Client: The target is the DUF3151 domain-containing protein from Corynebacterium sanguinis: MEINDMLAPPPVHLPEDPADNLDLLDRETALSHPESPAVWAARAADELTDGDVLIAYAYARTGYHRSLDRLRANGWKGWGPVPASHAPNRGVLRAIAMLALTSEAIGDTDEYDRCRQMLSDADPGSVDKLL

The starting binder is: SPFSPEDRAIIERIRELLMDPALTPEEAHEAIREAILRFEREGGDPALAEELLALLARPKRYLQ

Predicted structure:
Amino acid sequence: MEINDMLAPPPVHLPEDPADNLDLLDRETALSHPESPAVWAARAADELTDGDVLIAYAYARTGYHRSLDRLRANGWKGWGPVPASHAPNRGVLRAIAMLALTSEAIGDTDEYDRCRQMLSDADPGSVDKLL
Amino acid sequence: SPFSPEDRAIIERIRELLMDPALTPEEAHEAIREAILRFEREGGDPALAEELLALLARPKRYLQ
Repeated sequence: MEINDMLAPPPVHLPEDPADNLDLLDRETALSHPESPAVWAARAADELTDGDVLIAYAYARTGYHRSLDRLRANGWKGWGPVPASHAPNRGVLRAIAMLALTSEAIGDTDEYDRCRQMLSDADPGSVDKLL
Repeated sequence: SPFSPEDRAIIERIRELLMDPALTPEEAHEAIREAILRFEREGGDPALAEELLALLARPKRYLQ
């Protein structure tokens, strides 16, 4: 039995993302719900695909810190499961993944490694799915 | 793997601190770090103490 398995905190089950059921790319959604990790992750993915990698990184950084706000408010101790099987967690997982991907895209390998490890600690299946 | 009674006690104490809903991440990390250092000072296995402290280093980086 691995020490990490013996010390796994309980899973985090976030409440619904504030922008749930809204158009995540709509400017008014971001203005109304700037606290939503899902909003900033979606904006980062859009910019990474069809836009400016530096803007993508800035959005991803925003989504990452909003994710920390939500995780801290909901029992997270700095690590532990944040399972994708609980759909409200997916915005946070996407935001962490977007900081990893945009960090890689701008050549910040240390930040990529940190975010990949965080995603792996949160939900290992998301590493394969989102990265 | 067979853990000594002291090993099992520190592991259980850490689990209690991780599961305490009243603690912020920062409060939990400080309490856990102090518990590990006390375990080592009181004759606990230094290799286990080092492994447990290394586990705390990753979460601190995520809080940045």

Consultant: All structures and binding changes here are computed predictions, not measurements.

Client: Say we engineer threonine 24 to glutamine, proline 59 to asparagine and leucine 63 to threonine into the binder. Gain, loss, or no real change?

Consultant: A large predicted gain, making this the best design so far. Asn59, in the binder's third helix, keeps proline's contact with target Trp79, loses Gly78 and adds a hydrogen bond to Asn4. Position 24 still only grazes target Lys77, and position 63 keeps its contacts. No single substitution can be credited.

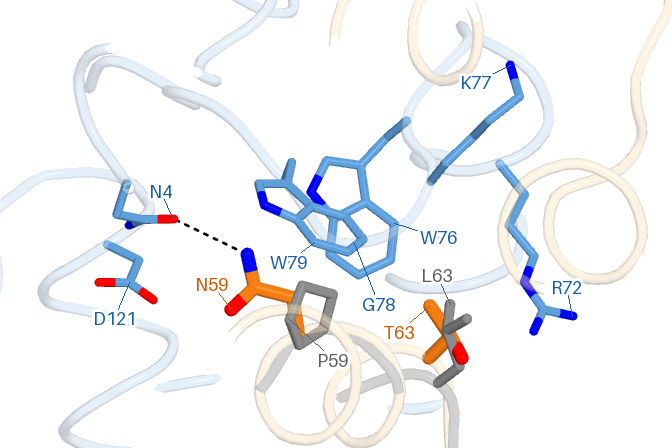
Leucine 63 to threonine and proline 59 to asparagine near target Asn4, Arg72, Trp76 and Trp79, with old side chains gray, new ones orange and target residues blue. Only one of the repeated predictions is pictured each time, with dashes for its possible hydrogen bonds; only those that persist from model to model count as bonds in the text.

Client: Does tyrosine 62 to asparagine leave affinity intact?

Consultant: No, predicted affinity drops. In the third helix, Tyr62 lies against target Trp76, Gln117, Met118 and Asp121. Asparagine still hydrogen-bonds to Asp121 and adds a bond to Gly78's backbone, but no longer packs against Gln117 or Asp121. It probably fills the site less well.

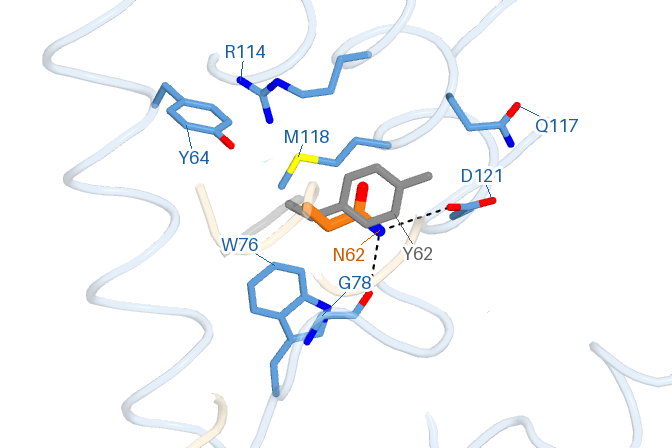
Tyrosine 62 to asparagine, with target Trp76, Gly78, Met118 and Asp121.

Client: Is phenylalanine 3 to tyrosine deleterious?

Consultant: No, it is predicted to be neutral and is not kept. This loop residue still touches target Met6, while binder Ile11 picks up the contact it loses with target Ile3.

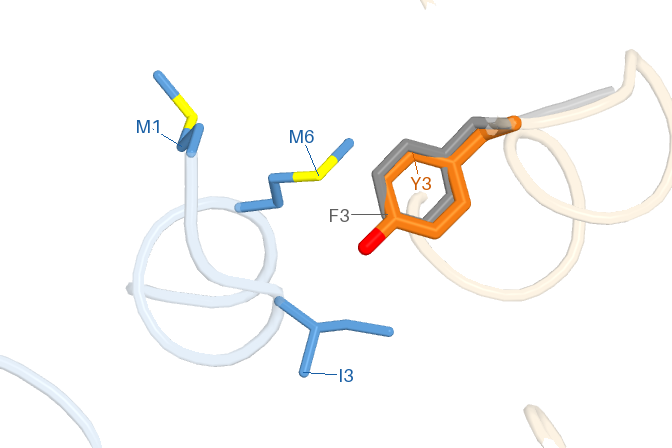
Phenylalanine 3 to tyrosine, with target Ile3 and Met6.

Client: Tag the threonine 63 to leucine mutant: better, worse or tie.

Consultant: Far better in the prediction, and now the best design so far. Both residues touch target Trp76 and bond through their backbone to Arg72, but the larger, nonpolar leucine plausibly suits the tryptophan better. Binder Ile14 also gains contact with target Trp79. Since this restores the original leucine, the earlier gain presumably came from Gln24, Asn59 or both, and both stay.

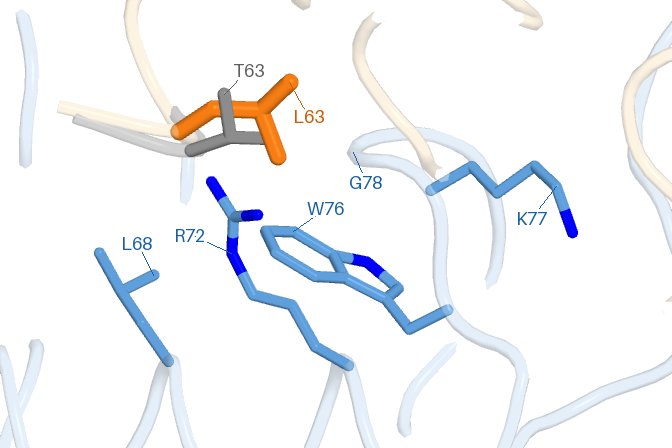
Threonine 63 to leucine, with target Arg72 and Trp76.

Client: What does isoleucine 14 to threonine do to binding?

Consultant: It brings a large predicted loss, with no reliable bound structure. Ile14, in the first helix, sits against target Leu7 and Trp79. A smaller, polar side chain probably covers that hydrophobic surface poorly.

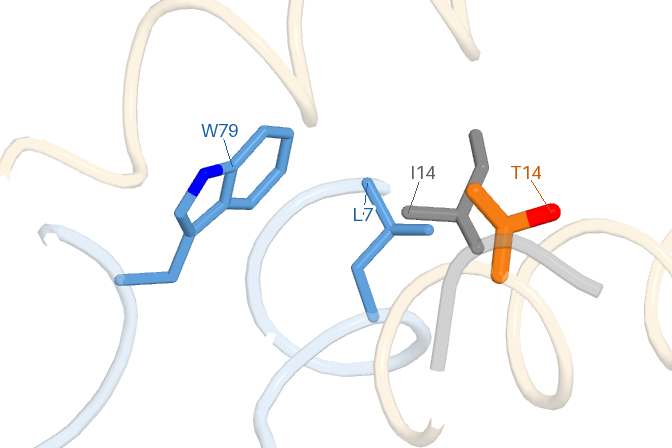
Isoleucine 14 to threonine, laid onto the earlier design's pose, with target Leu7 and Trp79.

Client: Does affinity survive leucine 23 to histidine, glutamate 51 to aspartate and leucine 63 to glutamate?

Consultant: No, predicted affinity falls sharply, and the binder's placement becomes uncertain. Before, Leu23's backbone bonds to target Lys77 and Glu51 touches target Ile3. A charge at 63, beside target Trp76, is a plausible culprit but is not isolated.

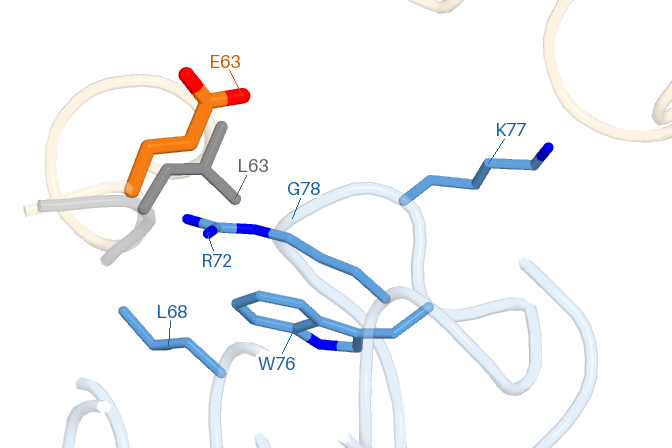
Leucine 63 to glutamate, with target Arg72 and Trp76.

Client: Is phenylalanine 3 to tyrosine harmful now that Leu63 is back?

Consultant: No, it is again predicted neutral, so phenylalanine stays. This time the ring keeps both target Ile3 and Met6, and the added hydroxyl seems to contribute nothing.

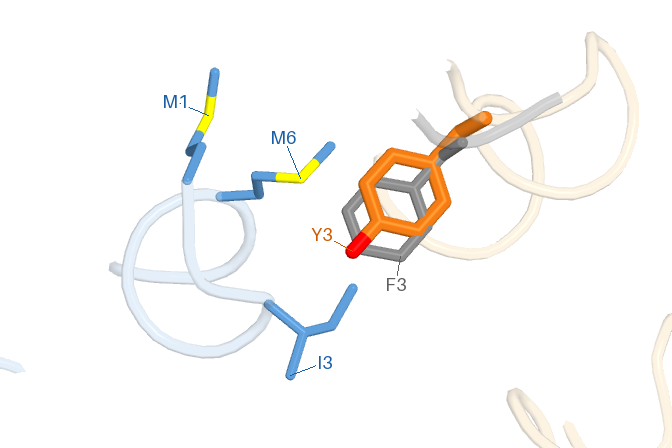
Phenylalanine 3 to tyrosine, beside target Met1, Ile3 and Met6.

Client: Better, worse or tie for leucine 17 to alanine, glutamate 51 to arginine and arginine 61 to lysine?

Consultant: A predicted tie, so none is adopted. Position 17 hardly reaches target Lys77 either way, and position 51 touches target Ile3 with either charge. Lys61 keeps the packing and backbone bond with target Arg114. It avoids arginine's close approach of like charges, but some packing is lost elsewhere.

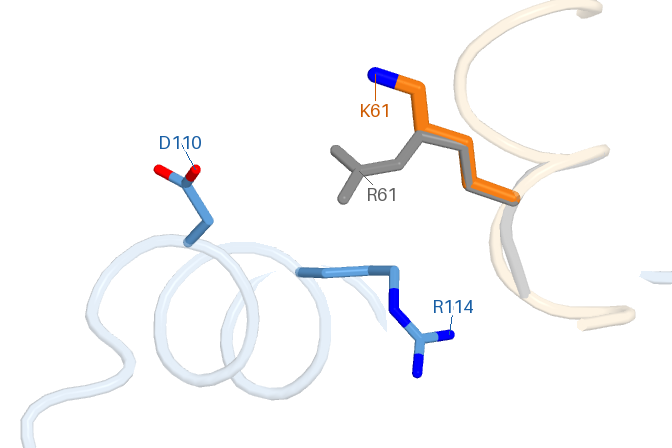
Arginine 61 to lysine, with target Asp110 and Arg114.

Client: Suppose we combine arginine 15 to alanine, aspartate 20 to leucine and alanine 28 to isoleucine. Gain, loss or neither?

Consultant: A large predicted loss. Arg15, in the first helix, rests on target Leu7 and hydrogen-bonds to Ala8's backbone; alanine only brushes Leu7. Loop position 20 loses its backbone bond to target Lys77, though Ile28 still contacts that lysine. Either lost bond could matter.

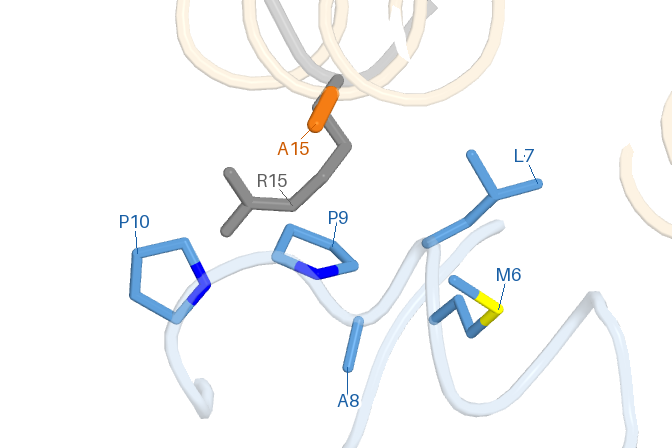
Arginine 15 to alanine, with target Leu7 and Ala8.

Client: Is affinity intact after isoleucine 11 to phenylalanine, glutamate 40 to arginine and asparagine 59 to proline?

Consultant: No, predicted affinity drops steeply. Phe11 keeps target Met6 and Leu7 but loses Ile3, position 40 stays off the interface, and Pro59 touches target Gly78 and Trp79 as asparagine does. Binder Ile14 and His29 lose interactions with Trp79. The bulky ring or rigid proline may disturb the fit.

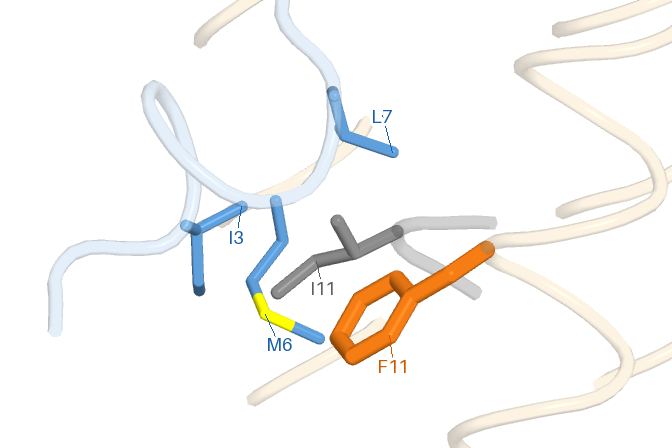
Isoleucine 11 to phenylalanine, with target Ile3, Met6 and Leu7.

Client: Are phenylalanine 3 to leucine, leucine 17 to phenylalanine and arginine 58 to lysine deleterious together?

Consultant: Yes, strongly so in the prediction. Leu3 keeps target Met6 but loses Ile3, Phe17 stays peripheral, and Lys58 preserves the salt bridge to target Asp121. Elsewhere, binder Glu26 loses its salt bridge to target Arg72, and binder His29 its hydrogen bond to target Trp79. The contacts don't single out a cause.

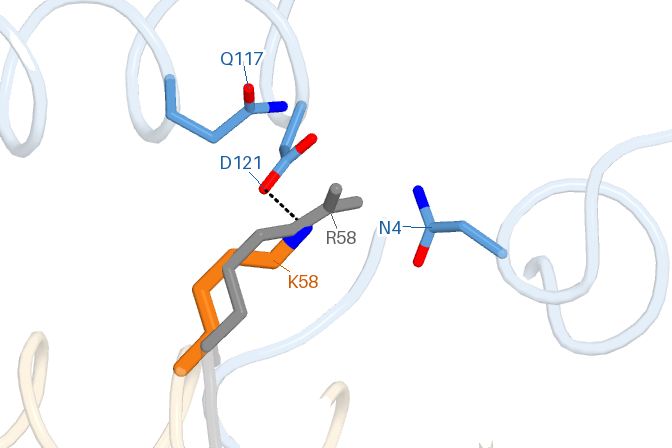
Arginine 58 to lysine, with target Gln117 and Asp121.

Client: How would you tag leucine 18 to glycine, leucine 23 to phenylalanine and glutamine 64 to lysine?

Consultant: Far worse as modelled, with no dependable binding arrangement. Leu18, in the first helix, nestles against target Pro9 and Trp79, and its backbone, like Leu23's, bonds to Lys77. Gln64 is marginal. Glycine removes that packing and may loosen the helix, though the other substitutions could contribute.

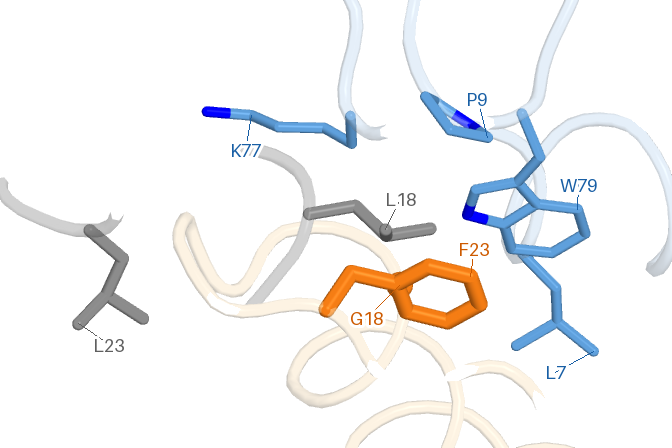
Leucine 18 to glycine and leucine 23 to phenylalanine, with target Pro9, Lys77 and Trp79.

Client: Say we introduce lysine 60 to glutamate. Gain, loss, or no real change?

Consultant: No real change is predicted, and lysine stays. Neither side chain at this third-helix position makes lasting contact with the target, which likely explains the tolerance of reversed charge.

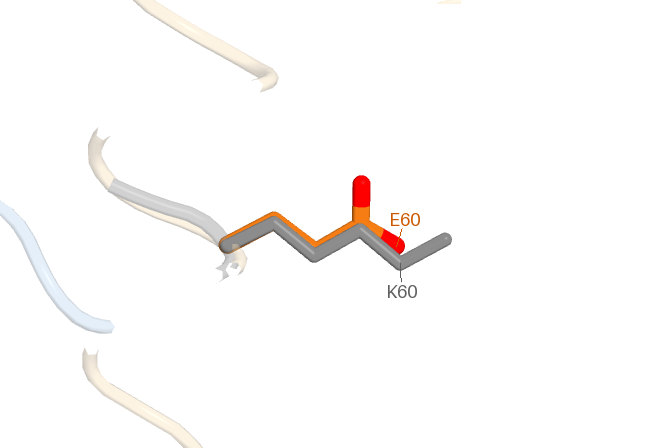
Lysine 60 to glutamate, with no target residue close enough to draw.

Client: Do leucine 18 to aspartate, leucine 23 to phenylalanine and leucine 55 to tyrosine preserve affinity?

Consultant: No, predicted affinity falls heavily, and no convincing complex emerges. Binder Leu18 and Leu55 both lie against target Trp79, where a charge or a bulkier ring may fit badly. Phe23 also recurs, so the blame cannot be assigned.

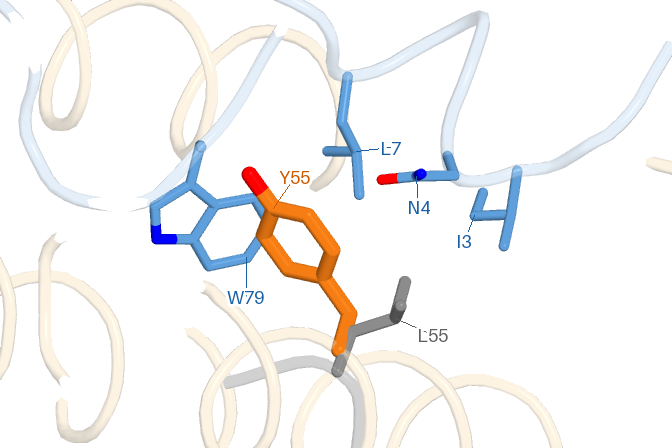
Leucine 55 to tyrosine, laid onto the earlier design's pose, with target Leu7 and Trp79.

Client: Do phenylalanine 3 to isoleucine, isoleucine 14 to tyrosine and leucine 56 to aspartate hurt binding?

Consultant: Yes, severely, by prediction. Position 3 loses target Ile3, while Tyr14 and Asp56 both lose target Trp79, as does binder His29. Uncovering that tryptophan is a likely cause.

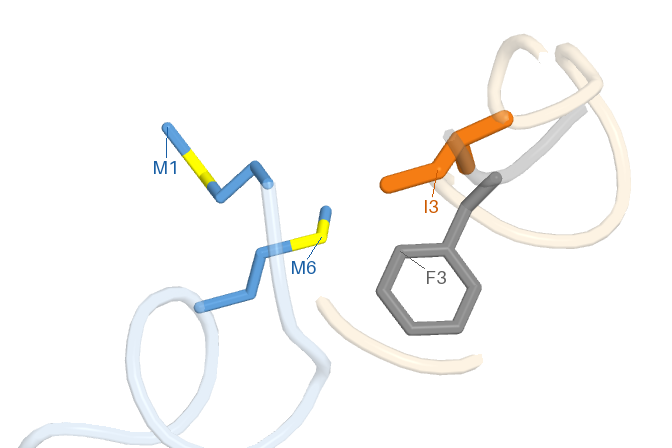
Phenylalanine 3 to isoleucine, with the old binder laid onto the new pose, beside target Met1 and Met6.

Client: Better, worse or tie for glutamate 51 to isoleucine?

Consultant: A computed tie, so glutamate stays. Both touch target Ile3 from the third helix, and binder Ile11 loses its contact there. Extra hydrophobicity apparently buys nothing at this position.

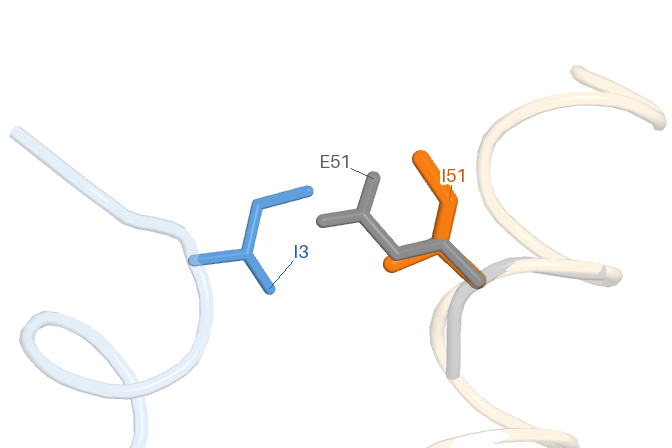
Glutamate 51 to isoleucine, with target Ile3.

Client: What happens with leucine 18 to glutamine, methionine 19 to isoleucine and tyrosine 62 to tryptophan?

Consultant: A large predicted loss, without a trustworthy bound structure. Glutamine puts a polar group where Leu18 meets target Trp79, and isoleucine alters the residue touching target Pro10. Tryptophan is bulkier than Tyr62 and lacks its hydroxyl. Any of these could be responsible.

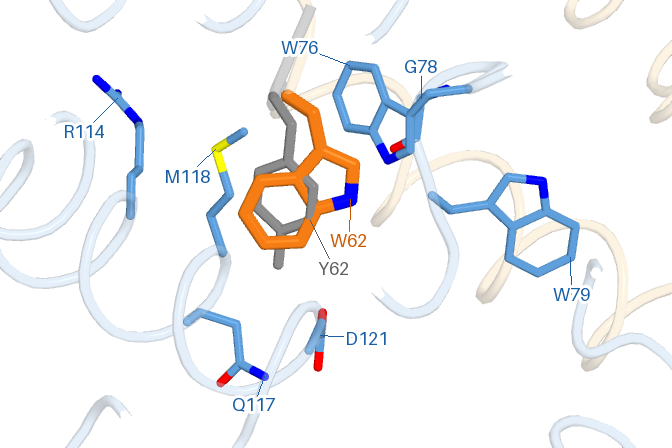
Tyrosine 62 to tryptophan, with target Trp76, Gln117, Met118 and Asp121.

Client: Does tyrosine 62 to glutamine leave affinity intact?

Consultant: No, predicted affinity drops greatly. Glutamine still touches target Trp76 and Met118 and bonds to Gly78's backbone, but loses tyrosine's hydrogen bonds to Tyr64, Gln117, Met118 and Asp121. The site seems to need both tyrosine's ring and the reach of its hydroxyl.

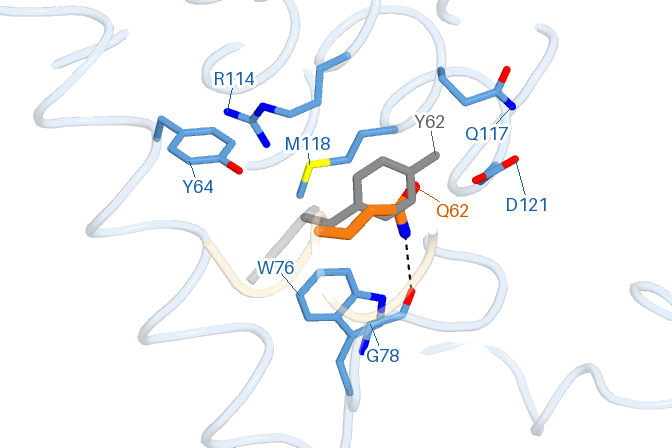
Tyrosine 62 to glutamine, with target Trp76, Gly78, Met118 and Asp121.

Client: Which design comes out best overall?

Consultant: The one carrying just threonine 24 to glutamine and proline 59 to asparagine. It is predicted to bind far better than the start, with a confidently modelled interface, although Asn59's bond to target Asn4 does not persist and the contacts don't fully explain the gain.

Its sequence is: SPFSPEDRAIIERIRELLMDPALQPEEAHEAIREAILRFEREGGDPALAEELLALLARNKRYLQ

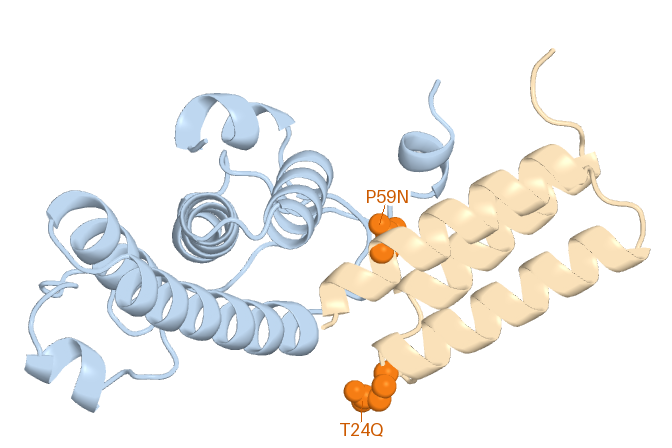
The final complex, with the target pale blue, the binder pale orange and side chains that differ from the start as orange spheres.

Client: What does this target want from a binder?

Consultant: The predictions favor hydrophobic cover for target Ile3, Met6, Leu7 and Trp79, supplied by an aromatic ring at binder position 3 and aliphatic residues at 11, 14, 18, 55 and 56. They also favor binder Tyr62 reaching target Asp121, Leu63 against target Trp76, and Gln24 with Asn59.

The best model also has binder Arg15 bonding to target Ala8, backbone bonds to target Lys77, and salt bridges from binder Glu26 and Arg58 to target Arg72 and Asp121. Binder positions 51 and 60 tolerate varied chemistry.

The clearest things to avoid are threonine at 14 or 63 and amides at 62. Polar or bulky replacements around target Trp79 also look unfavorable, though that evidence comes mostly from combined substitutions.